# Variants of a minibinder against an RH3 domain-containing protein

The target was an RH3 domain-containing protein.

Target sequence: MVESKKIAKKKTTLAFDEDVYQILKLVSVYLNRDMTEIIEEAVVMWLVQNKEKMPKELQPKIEEIGKRFFPAK

Starting binder: SMEKELLKIKKESKELLKEVESDPEVPLKAKRIARRVYLILEKATLSALAAVAAAGGGGTKAGRRILSKTLFEAIIIFGIIFIFYMDAKRKKHQ

Structure prediction before any mutation:
Amino acid sequence: MVESKKIAKKKTTLAFDEDVYQILKLVSVYLNRDMTEIIEEAVVMWLVQNKEKMPKELQPKIEEIGKRFFPAK
Amino acid sequence: SMEKELLKIKKESKELLKEVESDPEVPLKAKRIARRVYLILEKATLSALAAVAAAGGGGTKAGRRILSKTLFEAIIIFGIIFIFYMDAKRKKHQ
């Protein structure tokens, strides 16, 4: 009976260019996934891909977040 | 600078799009969507650079605001192209 700790979510309102928003909506329908989920995954993926370009203090945190979003089998 | 980073993301996104379009395992519909996504990034980048110049350059408060918003959107768009590619590869692996 180990508590499954959910990561706290911060709410924010984002304003997108109209064309960008329409692409997010199209992608959401195509993948059958929430736009918020897609946006989070896209940002995390970019951070992981560019981890070595980030300040060294941030690199362990980026690696931690990357493992959470994209766990190894 | 943010202008350099924005142009770099555009370049990397184009290279990723080429990889997606050349991969026979990626469905045609996904290739078409990925191309549309890239073209939006290209338009947004060029429009943002023009708006920054009109606002007095990337060193101004207005210029920095335009660049940071556009850079955030560019990061999301790059990730979307990558997600399409990974989705296509994952399904073929099954």
């Amino acid at each position: 009976m180990v508590e499954s700790k959910k990561i706290a979510k911060k709410k924010t309102t984002l304003a997108f260019d109209e064309d960008v928003y329409q692409i997010l909506k199209l992608v959401s329908v195509y993948l059958n996934r929430d736009m918020t989920e897609i946006i989070e995954e896209a940002v995390v993926m970019w951070l992981v891909q560019n981890k070595e370009k980030m300040p060294k203090e941030l690199q362990p945190k980026i690696e931690e977040i990357g493992k959470r979003f994209f766990p190894a089998k | 600078s943010m202008e350099k980073e924005l142009l770099k993301i555009k370049k990397e996104s184009k290279e990723l799009l080429k990889e997606v379009e050349s991969d026979p395992e990626v469905p045609l519909k996904a290739k078409r969507i990925a191309r549309r996504v890239y073209l939006i990034l290209e338009k947004a980048t060029l429009s943002a650079l023009a708006a920054v110049a009109a606002a007095g350059g990337g060193g101004t408060k207005a210029g920095r605001r335009i660049l940071s918003k556009t850079l955030f959107e560019a990061i999301i768009i790059f990730g979307i192209i990558f997600i399409f590619y990974m989705d296509a590869k994952r399904k073929k692996h099954q």

All structures and effects on binding below are a computer model's predictions, not measurements.

## Round 1: I75W

Binder I75, on helix 3, lay against target W46. With tryptophan there, the design ranked worse than the start. It could not be placed reliably on the target, perhaps because a second bulky ring did not fit beside W46.

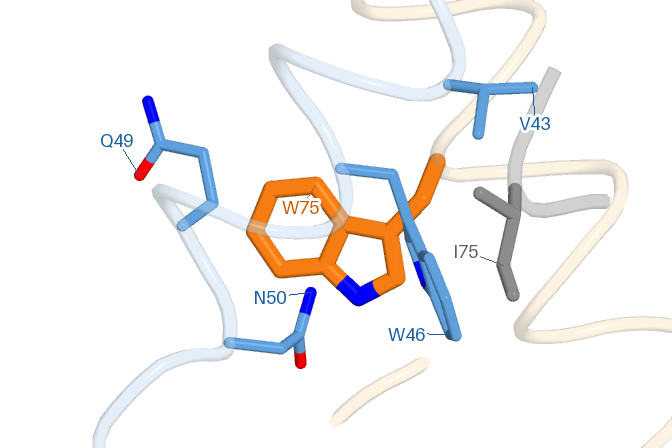
I75W near target V43, W46, Q49 and N50, with the old side chain gray, the new one orange and target residues blue. These views use one predicted model apiece and draw its polar contacts as dashes; the text goes by what most predictions agree on, which may be fewer bonds.

## Round 2: I75P + F82K

Binder I75 and F82 touched target W46 and M45, respectively. The predicted effect of replacing both was negative, and the binding pose became uncertain. Proline may have distorted helix 3, or lysine may have suited the nonpolar M45 poorly.

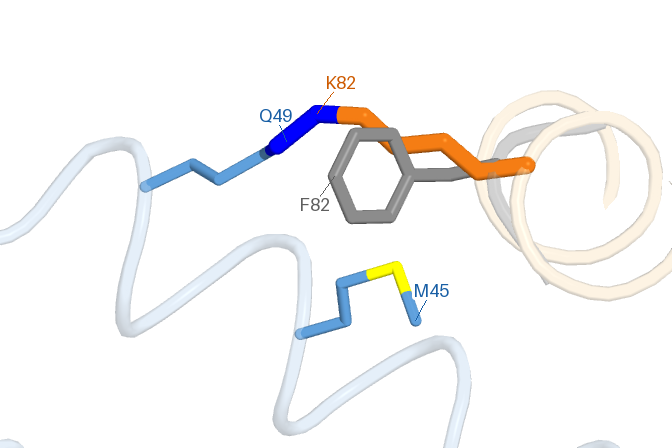
F82K near target M45 and Q49.

## Round 3: F84Y

Binder F84, on helix 3, sat among target V27, Y30 and L31. Tyrosine scored far below it and left no dependable pose. Since tyrosine adds only a hydroxyl, this largely hydrophobic patch probably could not accommodate the extra polarity or length.

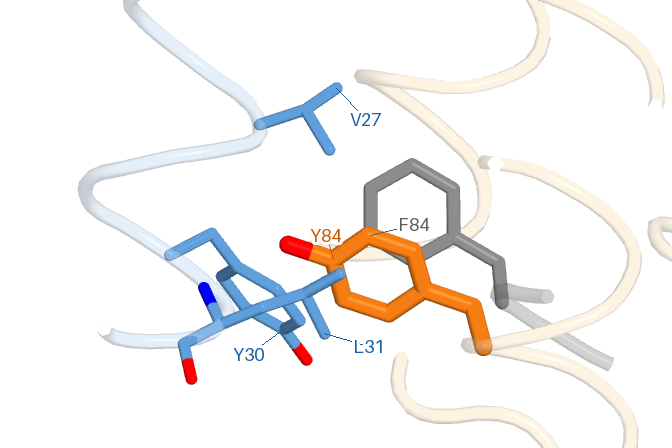
F84Y, overlaid on the earlier pose, near target V27, Y30 and L31.

## Round 4: E12D

Binder E12, on helix 1, had no consistent target contact. Shortening it to aspartate left the ranking about level. D12 also found no partner, and keeping the charge presumably disturbed little.

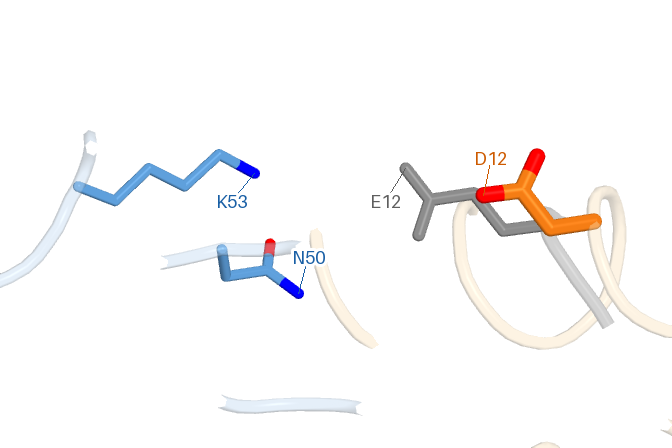
E12D with target N50 and K53.

## Round 5: K29V

Binder K29, on helix 2, rested on target Y30. The predicted effect of valine was neutral, and the mutation was not kept. V29 still met Y30, suggesting that this contact did not need a charge.

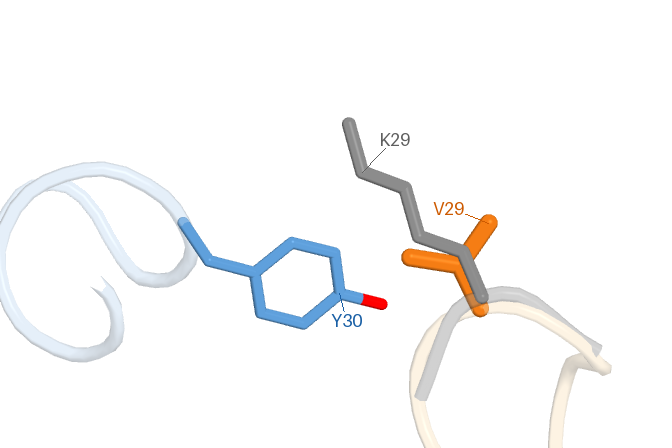
K29V beside target Y30.

## Round 6: I33T + I83V

Binder I33, on helix 2, touched target L26 and Y30, while I83, on helix 3, touched target E41, A42 and M45. The pair was computed to be unfavorable, with no trustworthy pose. Both mutations remove hydrophobic surface, so either could have loosened the packing.

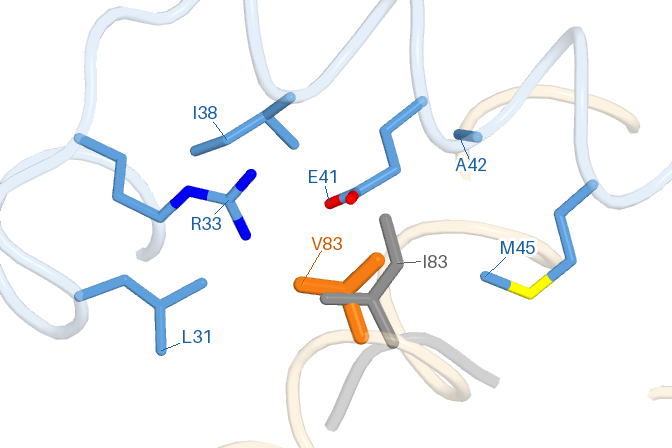
I83V with target residues including E41, A42 and M45.

## Round 7: I77L + I80V

On binder helix 3, I77 only grazed target V20, and I80 leaned on target V27. This variant ranked far better than the start and became the running best.

L77 now settled against V20, and V80 retained V27. Elsewhere, binder I76 reached target L24 and binder K69 formed a salt bridge with target D17, although binder E73 also drew near that like charge. The reshaped side chains may have seated the helix better, but neither can be credited alone.

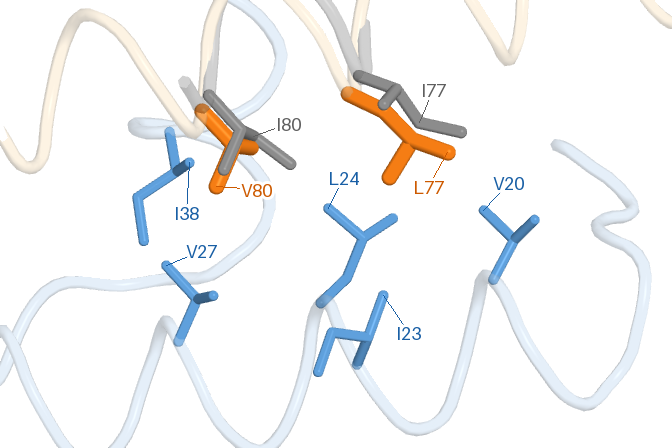
I77L and I80V with target V20, I23, L24, V27 and I38.

## Round 8: I33E + V37W

On binder helix 2, I33 covered target L26 and Y30, and V37 met target I23. The predicted effect was strongly negative. No reliable pose emerged, plausibly because glutamate brought charge to a nonpolar surface, tryptophan crowded it, or both.

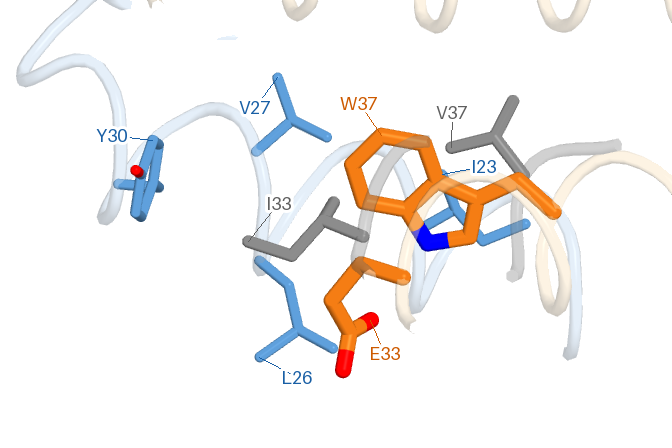
I33E and V37W near target I23, L26, V27 and Y30.

## Round 9: L28E + F82M

Binder L28, on helix 2, had no regular target partner, whereas F82 lay on target M45. The variant scored above the running best, and both mutations were carried forward. E28 remained outside the interface, and M82 kept the M45 contact. Flexible methionine may have fitted more easily, or glutamate may have better suited the binder's surface.

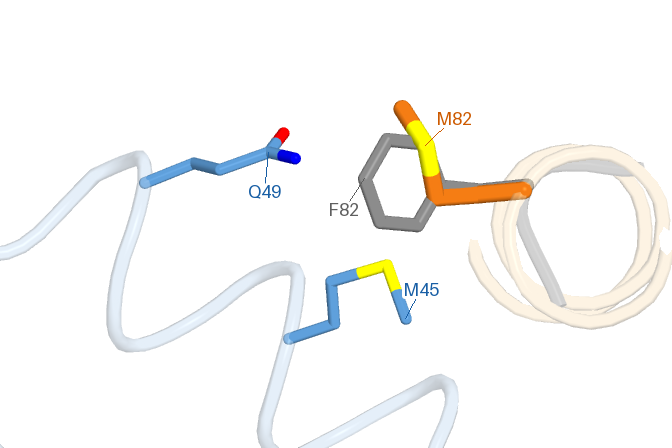
F82M near target M45 and Q49.

## Round 10: R36E + K69I

In the running best, R36 on helix 2 pressed against target I23, and K69 on helix 3 paired with target D17. Mutating both was predicted to diminish binding. E36 only brushed target I23 and L26, and I69 had no lasting contact. The lost salt bridge and thinner packing were both plausible costs.

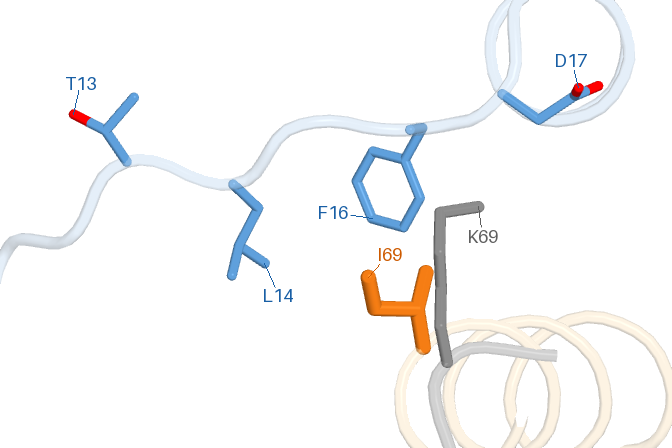
K69I near target T13, L14, F16 and D17.

## Round 11: L77V + F84H

Binder L77 touched target V20, and F84 touched target V27, Y30 and L31. The double mutant ranked far worse, and its placement was uncertain. Valine may have fallen short of V20, while histidine, like tyrosine earlier, would have brought polarity to a hydrophobic patch.

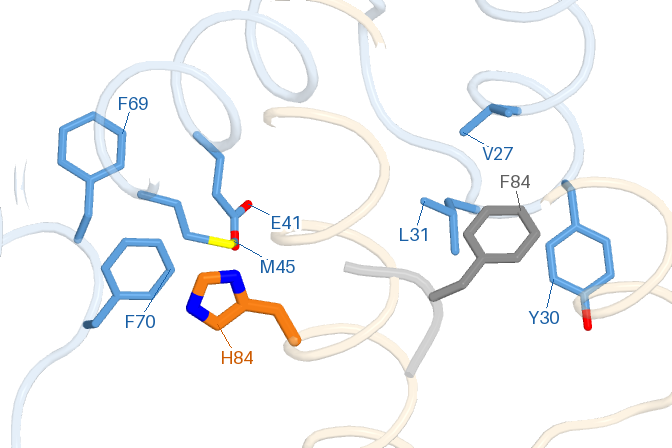
F84H, overlaid on the earlier pose, with target residues including V27, Y30 and L31.

## Round 12: K69S

Binder K69, the salt-bridge partner of target D17, was now mutated alone. Serine was computed to be highly unfavorable and gave no settled pose. It has neither lysine's reach nor its charge, which suggests that the pairing helped hold this design in place.

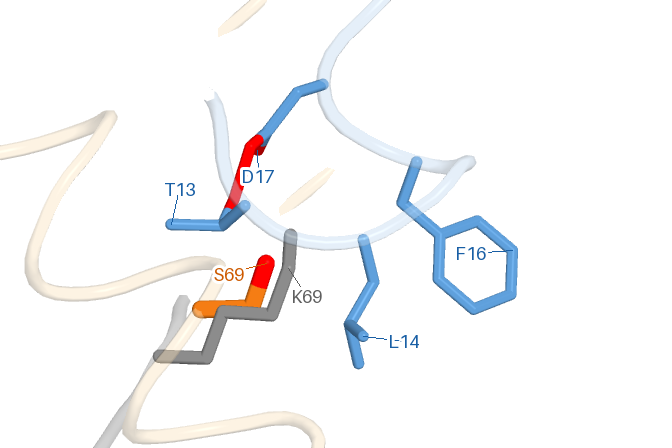
K69S, overlaid on the earlier pose, near target T13, L14, F16 and D17.

## Round 13: I40Y + K69A

Binder I40, on helix 2, contacted target D19, V20 and I23, while K69 paired with target D17. The variant scored far below the running best. Y40 kept those neighbors and hydrogen-bonded to D17, but A69 had no stable partner, and binder R36 lost its packing on I23. The hydrogen bond apparently did not offset these losses.

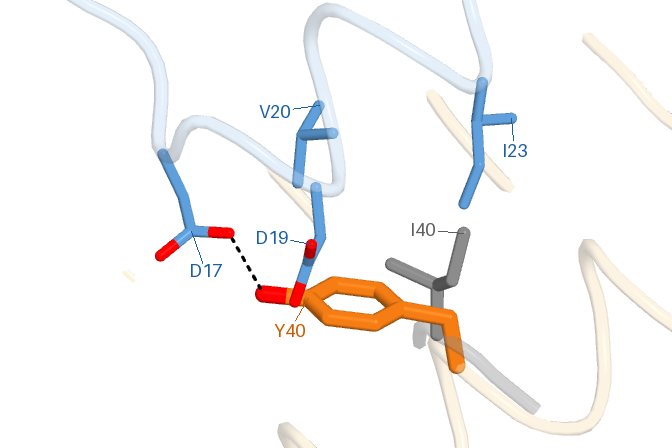
I40Y near target D17, D19, V20 and I23.

## Round 14: G58S + I75P

Binder G58 lay in a loop without persistent target contact, and I75 rested on target W46. Together the mutations were predicted to diminish binding sharply. S58 gained no partner, P75 still touched W46, and binder I76 shifted from target I39 to V43. Proline cannot donate a backbone hydrogen bond, so it may have distorted helix 3 even while keeping its contact.

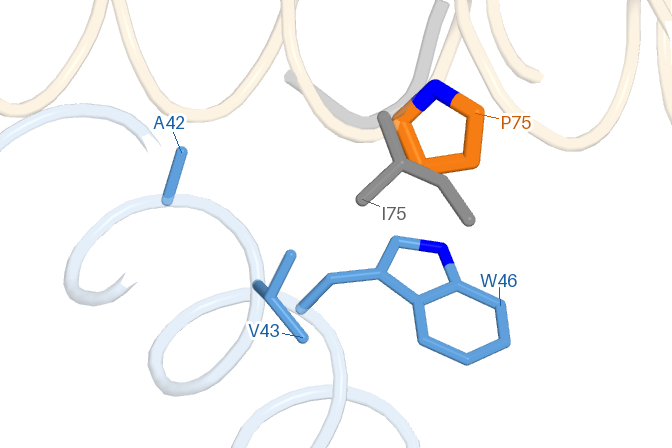
I75P near target A42, V43 and W46.

## Round 15: F78K

Binder F78, on helix 3, made only glancing contact with target Q49. Lysine ranked better and joined the running best. It touched Q49 just as lightly, so the contacts do not explain the gain. A charged side chain may simply have suited the interface rim better than an aromatic ring.

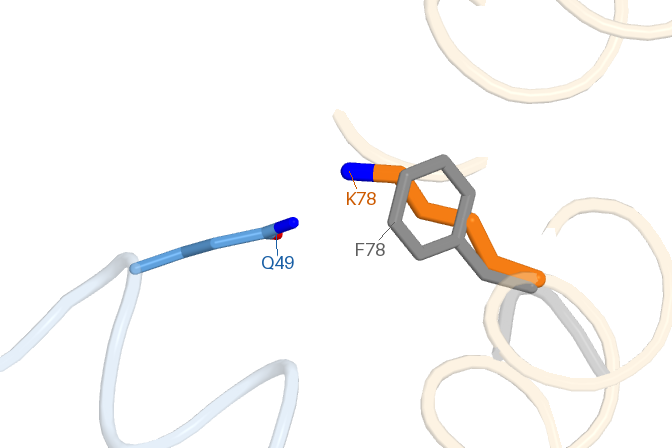
F78K beside target Q49.

## Round 16: A44I + F84I

Binder A44, on helix 2, had no sustained target contact, while F84 met target V27, Y30 and L31. The predicted effect was positive, and both mutations were kept.

I44 reached target V20, whereas I84 retained only V27. Binder K43 regained the salt bridge to target D19 seen at the start, and binder E73 no longer sat close to target D17. These changes may have outweighed the smaller footprint at position 84, which stayed nonpolar, though neither mutation was tested alone.

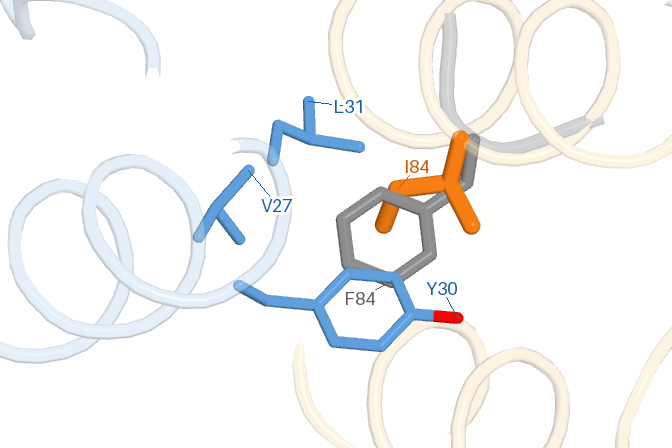
F84I near target V27, Y30 and L31.

## Round 17: V37A + D87E

Binder V37 touched target I23, and D87, on helix 3, touched target L31. The variant scored about even with the running best and was not adopted. A37 only skimmed I23, while E87 kept L31. Position 37 seemed to tolerate a smaller residue, unless the two mutations offset each other.

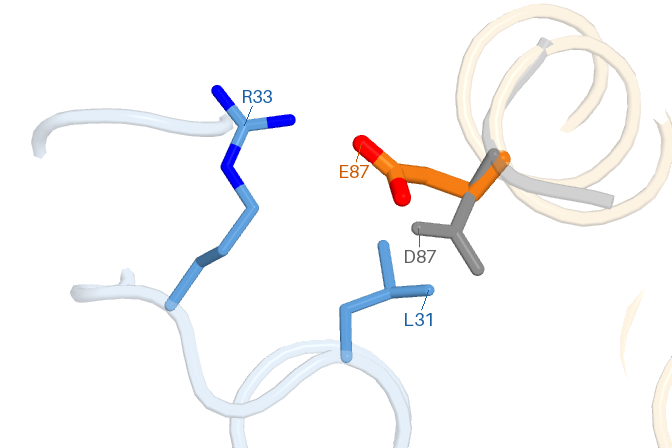
D87E near target L31 and R33.

## The resulting design

The overall best came from round 16. It carried L28E + A44I + I77L + F78K + I80V + F82M + F84I and ranked far better than the start, with a confidently predicted interface.

Final binder: SMEKELLKIKKESKELLKEVESDPEVPEKAKRIARRVYLILEKITLSALAAVAAAGGGGTKAGRRILSKTLFEAIILKGVIMIIYMDAKRKKHQ

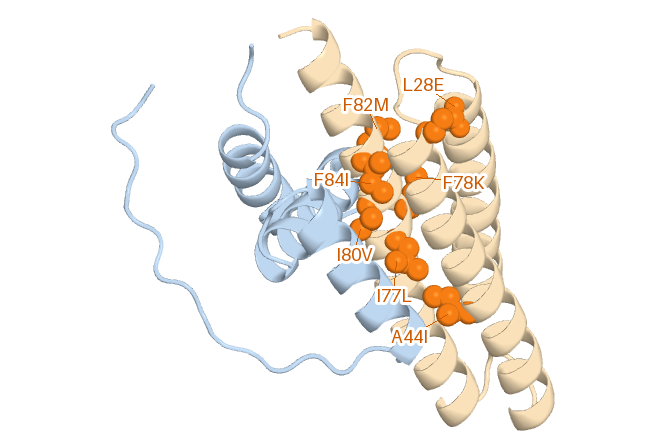
The final complex, with the target pale blue, the binder pale orange and side chains that differ from the start as orange spheres.

## What this target wants from a binder

The predictions favor a largely hydrophobic face on binder helices 2 and 3. Binder I40, I44 and L77 gathered around target V20, binder V37 and I40 met target I23, and binder I33 covered target L26 and Y30. Along helix 3, F72 met target L14, I75 target W46, and I76 target F16 and I39. Further on, V80 and I84 shared target V27, M82 lay on target M45, and I83 on target E41 and A42. Moderately sized aliphatic side chains suited most of these sites.

The predictions also favor lysines at binder positions 43 and 69, near the target's acidic D19 and D17. Every variant that replaced K69 ranked worse, although its salt bridge was not among the final design's contacts. Binder E73 supplied a hydrogen bond to the backbone of target D17, and lysine was preferred to phenylalanine at rim position 78.

The changes to avoid, by these predictions, are polar rings at binder position 84 and tryptophan or proline at 75. Polar residues at 33 and great bulk at 37 also look risky, but like proline at 75 and histidine at 84, they were tried only alongside other mutations.